# Fitting a nanobody to a Rid family hydrolase

This site on a Rid family hydrolase from Streptomycetaceae poses a packing problem. Its helices and loops present mostly aliphatic side chains, prolines and glycines, interspersed with a few acidic and polar groups. A binder has to cover the nonpolar surface without burying those groups unpaired. Every structure here, and every gain, loss or unchanged outcome, is computed rather than measured.

Target sequence: MTDITRIDPAELHPTSGYAHITVVEAGRTAHLAGQCPLDADEKLVGAGDLDAQIDQVVANALTALAAIGIGPERVVRSVVYVVGDRSEVLAGAWHRLAASPLAPALTTASTLLGVAALGYTGQLVEIDLTAALPG

Starting nanobody: QVQLQESGGGLVQPGGSLRLSCAASGRDFSNDFMSWFRQAPGKEREFVAVAVSEGGLAFYADSVQGRFTVSRDDAKNTVYLQMNSLKPEDTAVYYCAILALDKKEGARLYWGQGTQVTVSA

This is the structural model for those sequences.
């Protein structure tokens, strides 16, 4: 019995690993703060290096999920923010996230955005996750 | 320098079992995320399992839930994947992947060389 259901209507385009719709049964929802590429001392990791920042964001997201006893497979909604205005840069960031231990989080209803800036100086990437806690 | 070496792959009949090992060296991995991925011919590499800590939380892809078990022995810097009830669709190169946490260098994702698992009658 599954409390999280992914739905991809045939009338919509095929996806690249994400789902068009995630349906969640009633229950507790965890809303994670946007995960930034900061170390435990709030210092930016990987200045000027998007791949290094992605790896740090993955680590931070997994750490946050683990702190509430869940893994990335419990994520039901993902928003990925990347500093930039070129789609190939955004696609590269998505691909690295999808090839990481956070990959199950990207199989859900997801949004990928390019933005002009993020909140920390030098920050190039951020991920915003919503998860469903087991009953 | 970080090195990851997988072992334990091979040819097995459907319904069989294999145990993969990944020996890691070059740092203390006790605070790192240790994981397994796989890549079938013509397909993208996909997540299989992650062990958050020794004896603690572990998470699995839906396709392997209930059949595979990830574990780790931090004293030996080794992560294991016990694969039971193997199916032909489990045929792939299996990769060890460690998301290493370094206070000075930040997080780094390291990959092993892979070990072939073939499930066929």
């Amino acid at each position: 019995m599954t409390d999280i259901t992914r739905i991809d209507p045939a009338e919509l385009h095929p996806t690249s690993g994400y789902a068009h719709i995630t349906v969640v049964e009633a229950g507790r929802t965890a809303h994670l703060a946007g995960q930034c590429p900061l170390d435990a001392d709030e210092k930016l990791v990987g200045a000027g290096d998007l791949d290094a920042q992605i790896d740090q964001v993955v680590a931070n997201a997994l750490t946050a999920l683990a702190a509430i006893g869940i893994g990335p497979e419990r994520v039901v909604r993902s928003v990925v923010y990347v500093v930039g205005d070129r789609s190939e840069v955004l696609a590269g960031a998505w691909h690295r996230l999808a090839a990481s231990p956070l990959a199950p989080a990207l199989t859900t209803a997801s949004t990928l955005l390019g933005v002009a800036a993020l909140g920390y100086t030098g920050q190039l990437v951020e991920i915003d996750l919503t998860a469903a806690l087991p009953g | 320098q970080v090195q990851l070496q997988e072992s334990g792959g091979g040819l097995v009949q459907p319904g069989g079992s294999l145990r993969l090992s990944c020996a890691a060296s070059g740092r203390d991995f006790s605070n790192d995320f240790m994981s397994w991925f796989r890549q079938a011919p013509g397909k993208e590499r996909e997540f299989v399992a992650v062990a958050v800590s020794e004896g603690g939380l572990a998470f699995y892809a839906d396709s392997v839930q209930g059949r595979f078990t990830v574990s780790r022995d931090d004293a030996k810097n080794t992560v294991y994947l016990q694969m039971n009830s193997l199916k032909p669709e489990d045929t792939a190169v299996y990769y060890c992947a460690i998301l290493a946490l370094d206070k000075k260098e930040g997080a780094r994702l390291y990959w092993g060389q892979g070990t072939q698992v073939t499930v066929s009658a």

Numbering is sequential along each chain and follows no antibody scheme. Each candidate is compared with the baseline, the best design so far.

## 1. L57->R + L109->W

Binder L57 in CDR2 rests against target A66 and G69, and L109 in CDR3 against target P101. Predicted affinity falls sharply. No reliable pose emerges, and either the new charge or the added bulk could be responsible.

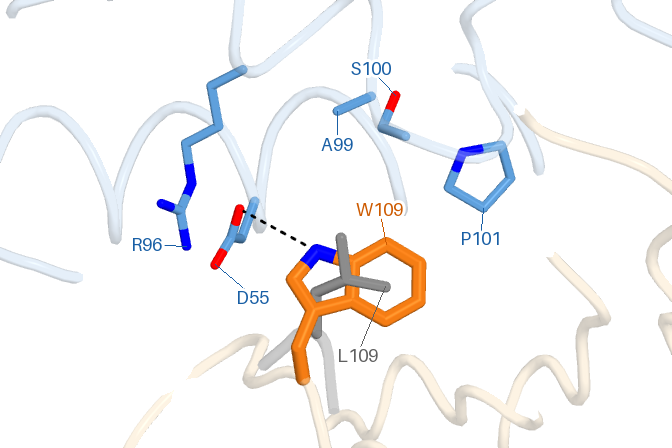
L109->W near target D55 and P101, with the old side chain gray, the new one orange and target residues blue. In every panel, a dashed line is a polar contact in that particular model; some don't hold up in repeat predictions, and the text doesn't count them.

## 2. F59->V + A107->N

Binder F59 in CDR2 covers target I70 through E73, while A107 in CDR3 touches target D55 and Q56 and hydrogen-bonds to Q56 through its backbone. The pair comes out far behind in the prediction. Its placement is uncertain; valine may cover too little surface, or asparagine may crowd the helix.

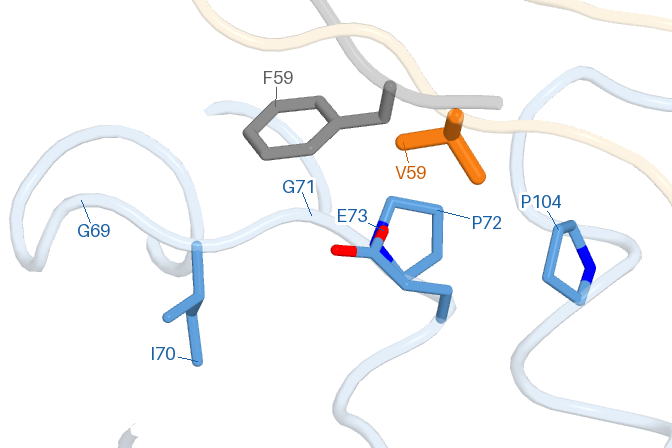
F59->V beside target G69 through E73.

## 3. L57->I + G106->P

Binder L57 contacts target A66 and G69, and G106 in CDR3 grazes target V45 and Q56. These substitutions are predicted to destabilize the complex greatly. With no dependable pose, the cause stays open: isoleucine branches closer to the backbone, and proline restricts the loop.

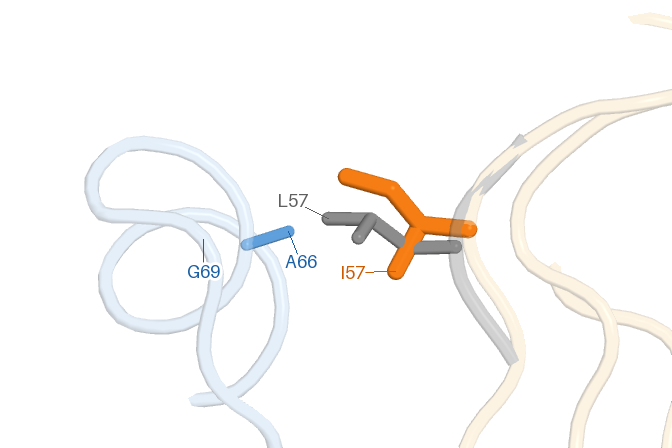
L57->I beside target A66 and G69.

## 4. K103->N

Binder K103 in CDR3 only brushes target D39. Predicted affinity is essentially unchanged, and the starting design remains the baseline. Asparagine makes no lasting contact, which suggests that the lysine's charge contributes little.

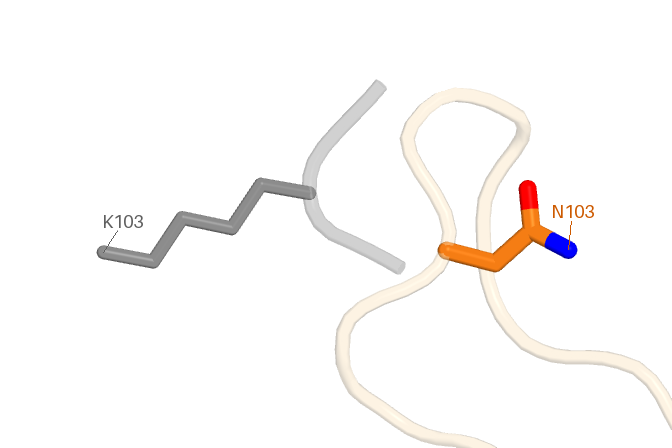
K103->N, with the old binder superimposed on the new pose.

## 5. F59->Y + K103->N

Binder F59 lies across target I70 through E73, and K103 sits near target D39. Predicted affinity rises, and both substitutions enter the baseline.

Y59 packs against target L62, G71, P72 and P104 and hydrogen-bonds to the backbone of P101. Binder V50 gains contact with target P101, and binder L57 with target I70. N103 still has no stable partner and is neutral alone, so tyrosine probably supplies the gain: it keeps an aromatic face while its hydroxyl can satisfy a backbone carbonyl.

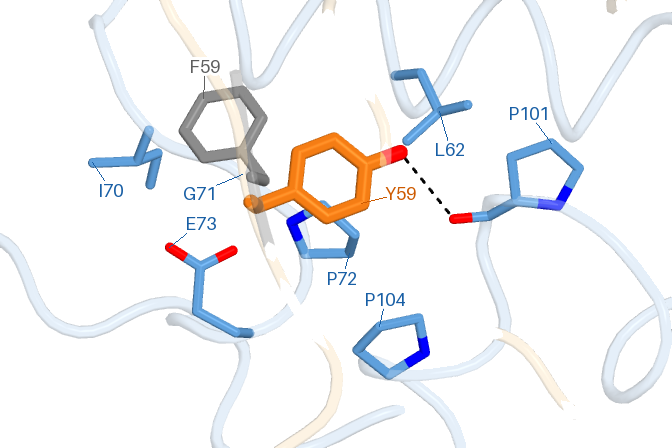
F59->Y among target L62, P72, P101 and P104.

## 6. Y59->F + L109->W

Binder Y59 hydrogen-bonds to target P101, which binder L109 also touches. The predicted effect is negative. F59 returns to target I70, G71 and P72 without the bond, while W109 reaches target D55 as well as P101. Binder E44 gains target H95, but binder F37 and L99 lose target A99 and V58, respectively. The new contacts apparently fail to repay the losses.

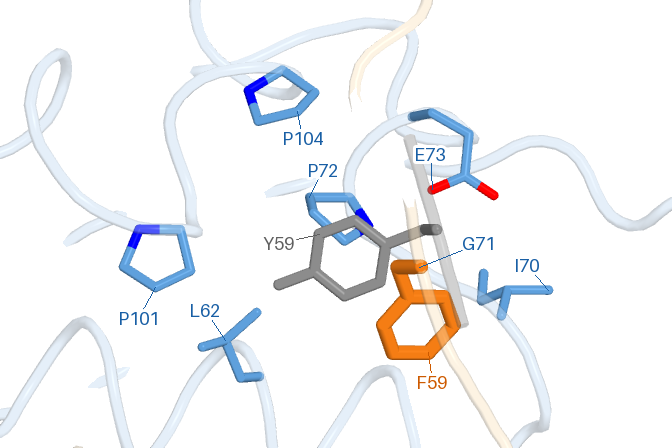
Y59->F near target I70, P72 and P101.

## 7. Y59->E + L109->I

Binder Y59 packs around target P72 and P104, and L109 meets target P101. Predicted affinity falls steeply, and no convincing pose forms. Placing a carboxylate against nonpolar residues is a plausible cost, though isoleucine's share is unknown.

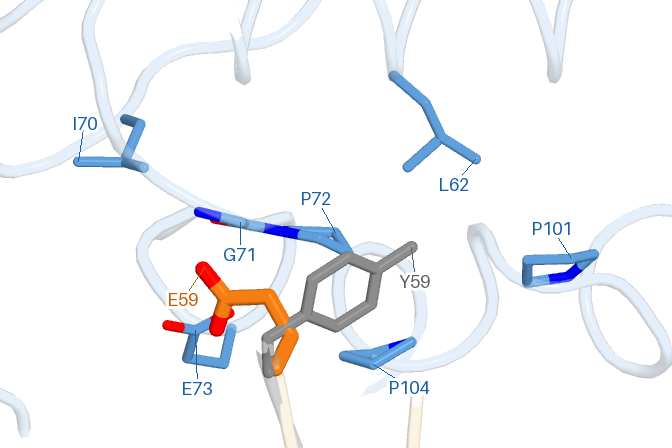
Y59->E overlaid on the earlier pose, near target P72, P101 and P104.

## 8. L101->Y + L109->D

In the binder's CDR3, L101 touches target A59 and L109 touches target P101. This candidate lands far behind in the prediction, with its binding mode unresolved. Tyrosine may be too large, or aspartate too costly to strip of water beside a proline.

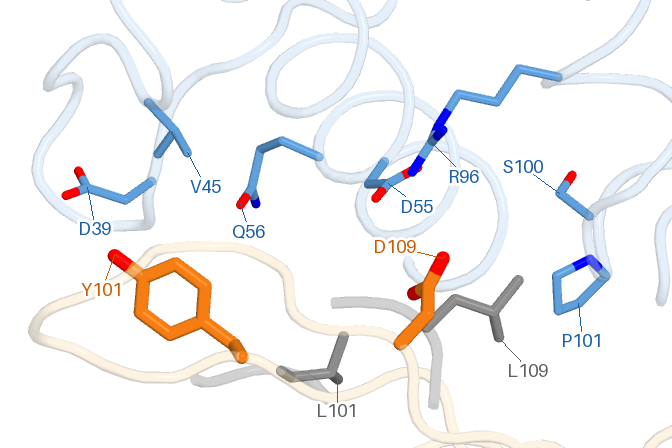
L101->Y + L109->D overlaid on the earlier pose, near target D55, Q56 and P101.

## 9. F33->D + L57->A

Binder F33 in CDR1 covers target L62, and L57 spans target A66, G69 and I70. The predicted effect is strongly negative. No trustworthy pose results, perhaps because both substitutions remove hydrophobic surface.

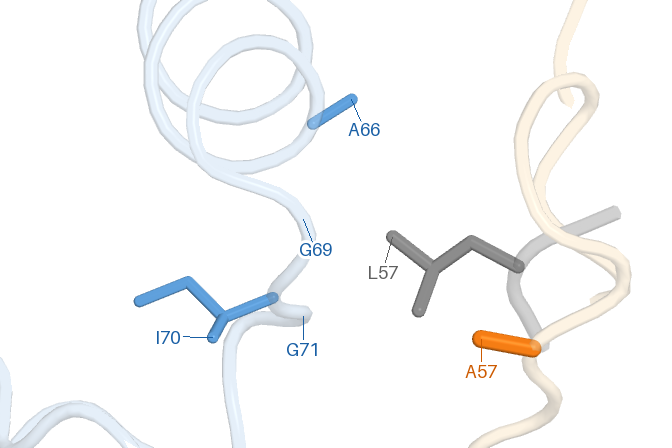
L57->A beside target A66, G69 and I70.

## 10. F33->M

Binder F33, the partner of target L62, changes alone. Predicted affinity falls by a wide margin. Methionine still touches L62, so the contacts do not explain the loss; a rigid, flat ring may fit better than a flexible chain.

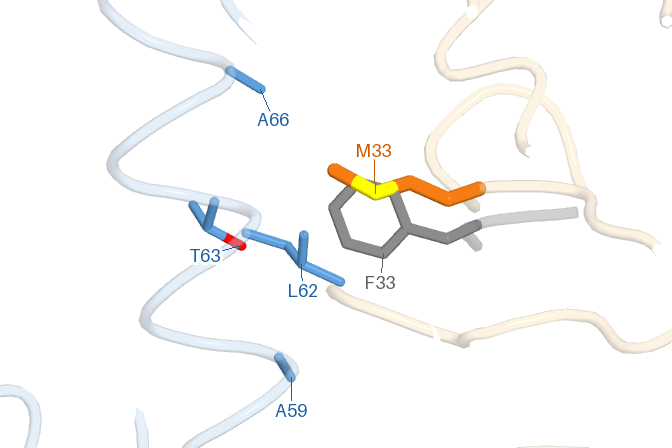
F33->M near target A59, L62, T63 and A66.

## 11. Y59->N

Binder Y59 combines ring packing with its bond to target P101. The substitution is predicted to destabilize the complex severely, leaving no credible pose. Asparagine can donate hydrogen bonds but probably lacks the necessary reach and nonpolar area.

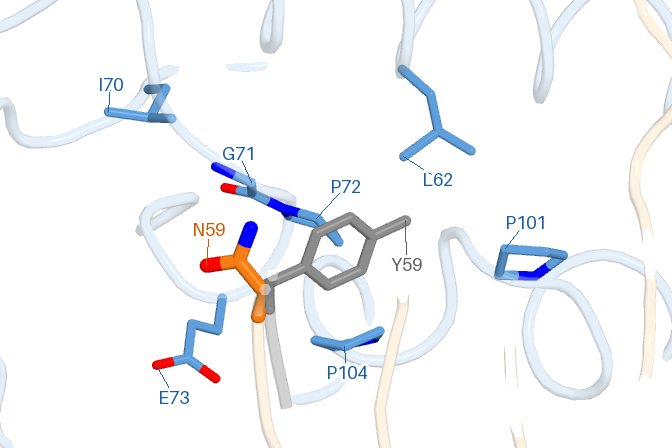
Y59->N among target L62, P72, P101 and P104.

## 12. L109->Y

Binder L109 leans on target P101. The candidate comes out behind in the prediction. Tyrosine keeps P101 and adds target D55, while binder F47 gains target S100 and binder F37 loses target A99. That loss also accompanies tryptophan in candidate 6, hinting that a large ring here disturbs framework packing.

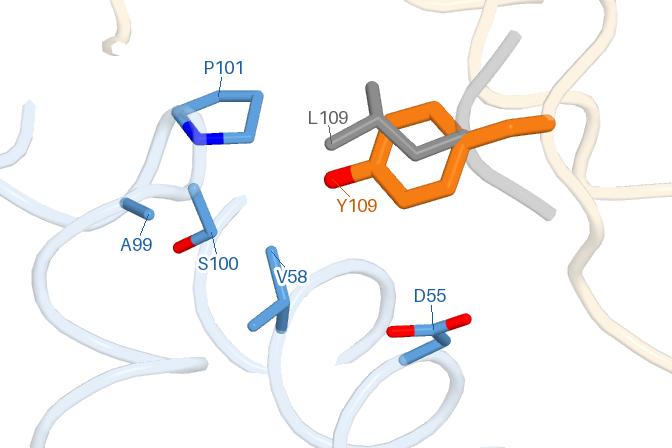
L109->Y near target D55, A99 and P101.

## 13. V50->G

Binder V50 in CDR2 also touches target P101. The predicted effect is positive, and G50 joins the baseline. Glycine makes no persistent target contact, so the gain has no direct explanation. Removing the branched side chain may let neighboring aromatic rings settle more comfortably.

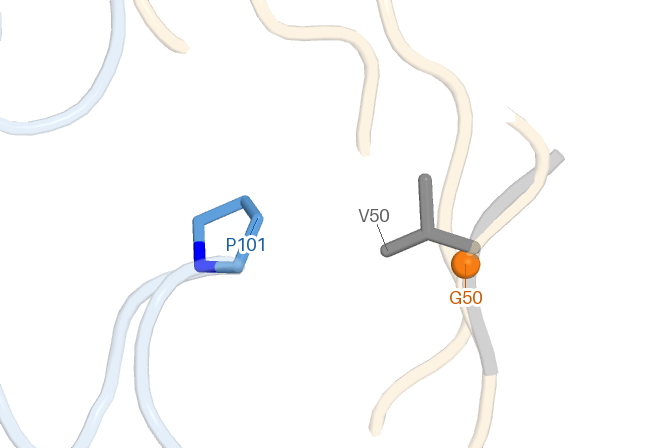
V50->G beside target P101.

## 14. N103->L + E105->Q

Binder N103 and E105 in CDR3 skim target D39 and V45, respectively. Predicted affinity falls heavily. Both new residues remain marginal contacts, but binder L109 loses target P101 while binder F33 gains target A59. An indirect shift of the loop may be responsible.

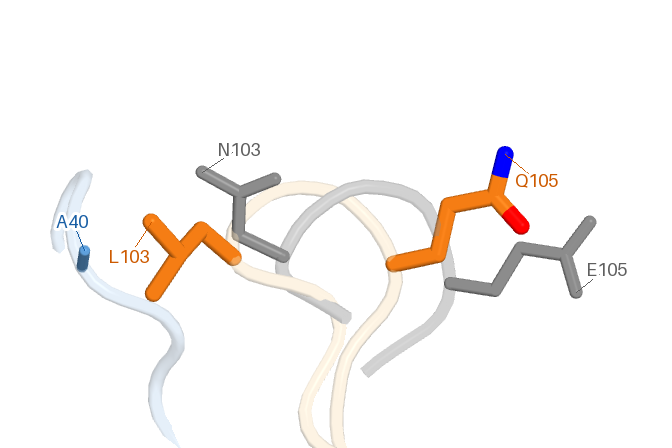
N103->L + E105->Q near target A40.

## 15. L99->Y

Binder L99 in CDR3 sits against V58 and A59 on a target helix. The prediction puts this candidate far behind, without a well-defined pose. The space probably suits leucine but cannot take a longer ring with a polar tip.

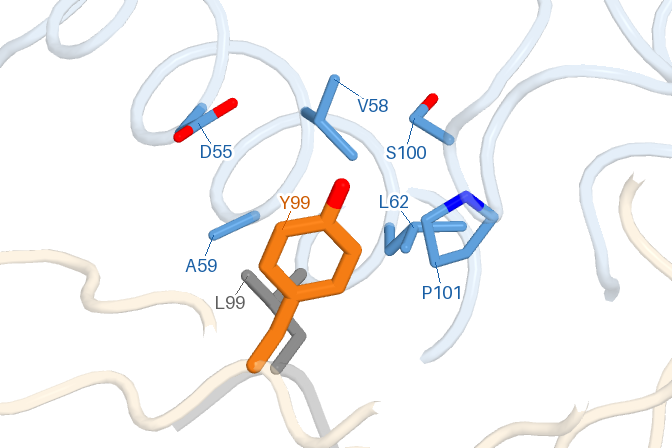
L99->Y among target V58, A59, L62 and P101.

## 16. Y59->H + L109->S

Binder Y59 contacts target G71, P72 and P104 and bonds to P101, against which binder L109 packs. The predicted effect is markedly negative, and the pose is unreliable. Histidine may fall short of the backbone, and serine offers little nonpolar surface.

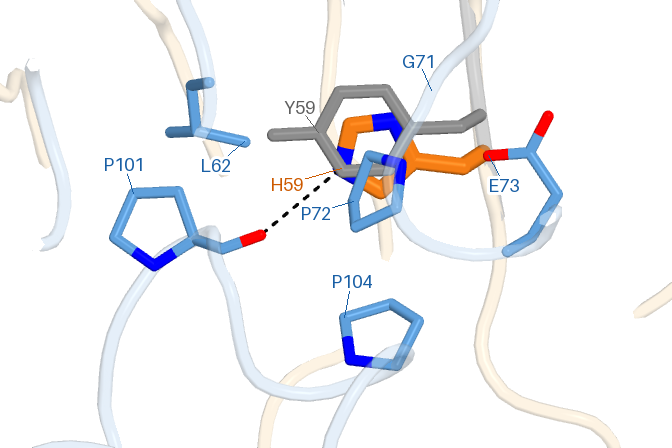
Y59->H near target P72, P101 and P104.

## 17. F33->L + L109->Y

Binder F33 meets target L62, and L109 meets target P101. Predicted affinity falls. L33 contacts target P101 instead of L62, Y109 touches target D55 and P101, and binder L57 regains target A66. Y109 is already unfavorable alone in candidate 12, so leucine's own effect is unclear.

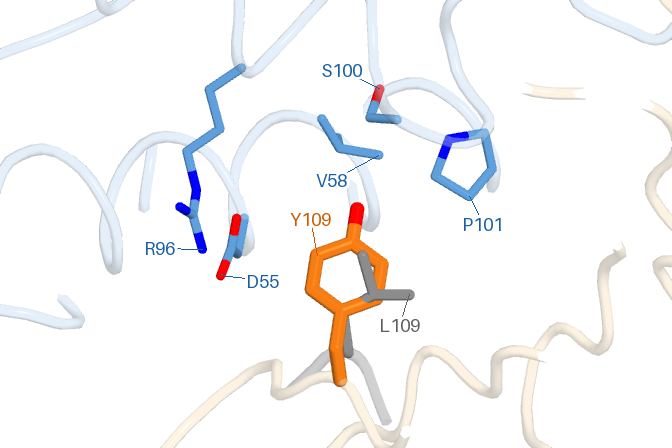
L109->Y near target D55, R96 and P101.

## 18. S30->N + V52->A

Binder S30 in CDR1 has no regular target partner, and V52 in CDR2 lightly touches target A66. The pair is predicted to destabilize the complex. Neither new residue holds a contact, although binder L57 picks up target A66. The contacts leave the loss unexplained; altered loop support is one possibility.

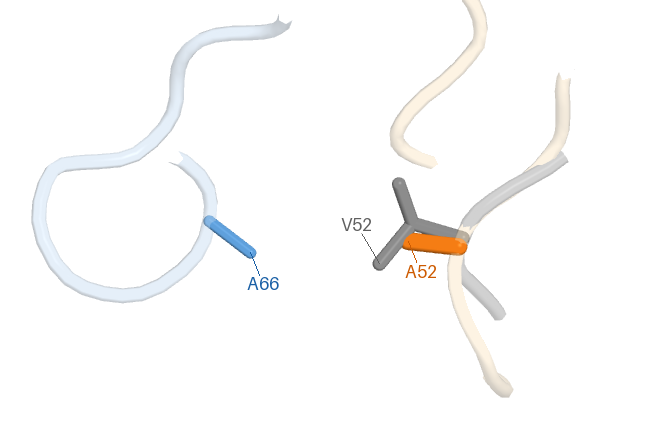
V52->A beside target A66.

## The resulting design and what the site favors

The best design is candidate 13, carrying V50->G + F59->Y + K103->N: QVQLQESGGGLVQPGGSLRLSCAASGRDFSNDFMSWFRQAPGKEREFVAGAVSEGGLAYYADSVQGRFTVSRDDAKNTVYLQMNSLKPEDTAVYYCAILALDNKEGARLYWGQGTQVTVSA

It comes out far ahead of the start in the prediction, with moderate confidence in the modelled interface.

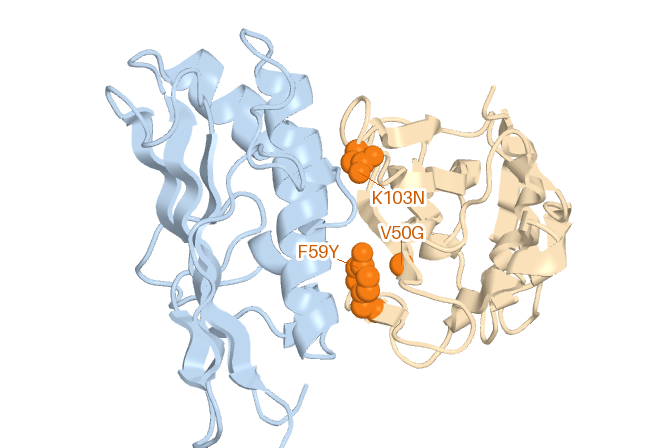
The final complex, with the target pale blue, the binder pale orange and side chains that differ from the start as orange spheres.

The predictions favor close nonpolar packing secured by hydrogen bonds involving backbone. Binder position 59 does best with tyrosine, which covers target G71, P72 and P104 and bonds to P101. Framework F37 and F47, never varied, cover the target stretch from A99 to P104, and glycine is preferred to valine at binder position 50.

Elsewhere, the favored binder keeps phenylalanine at 33 against target L62, and A107 with its backbone bond to target Q56. It retains leucine at 57 against target G69 and I70, at 99 against V58 and A59, at 101 against A59, and at 109 against P101. The evidence for binder positions 57, 101 and 107 comes only from paired substitutions.

The predictions argue against aromatic rings at binder positions 99 and 109, methionine at 33, and smaller side chains at 59. Less directly, they discourage charges at the nonpolar contacts, and they warn against assuming that loop residues with little target contact are free to change.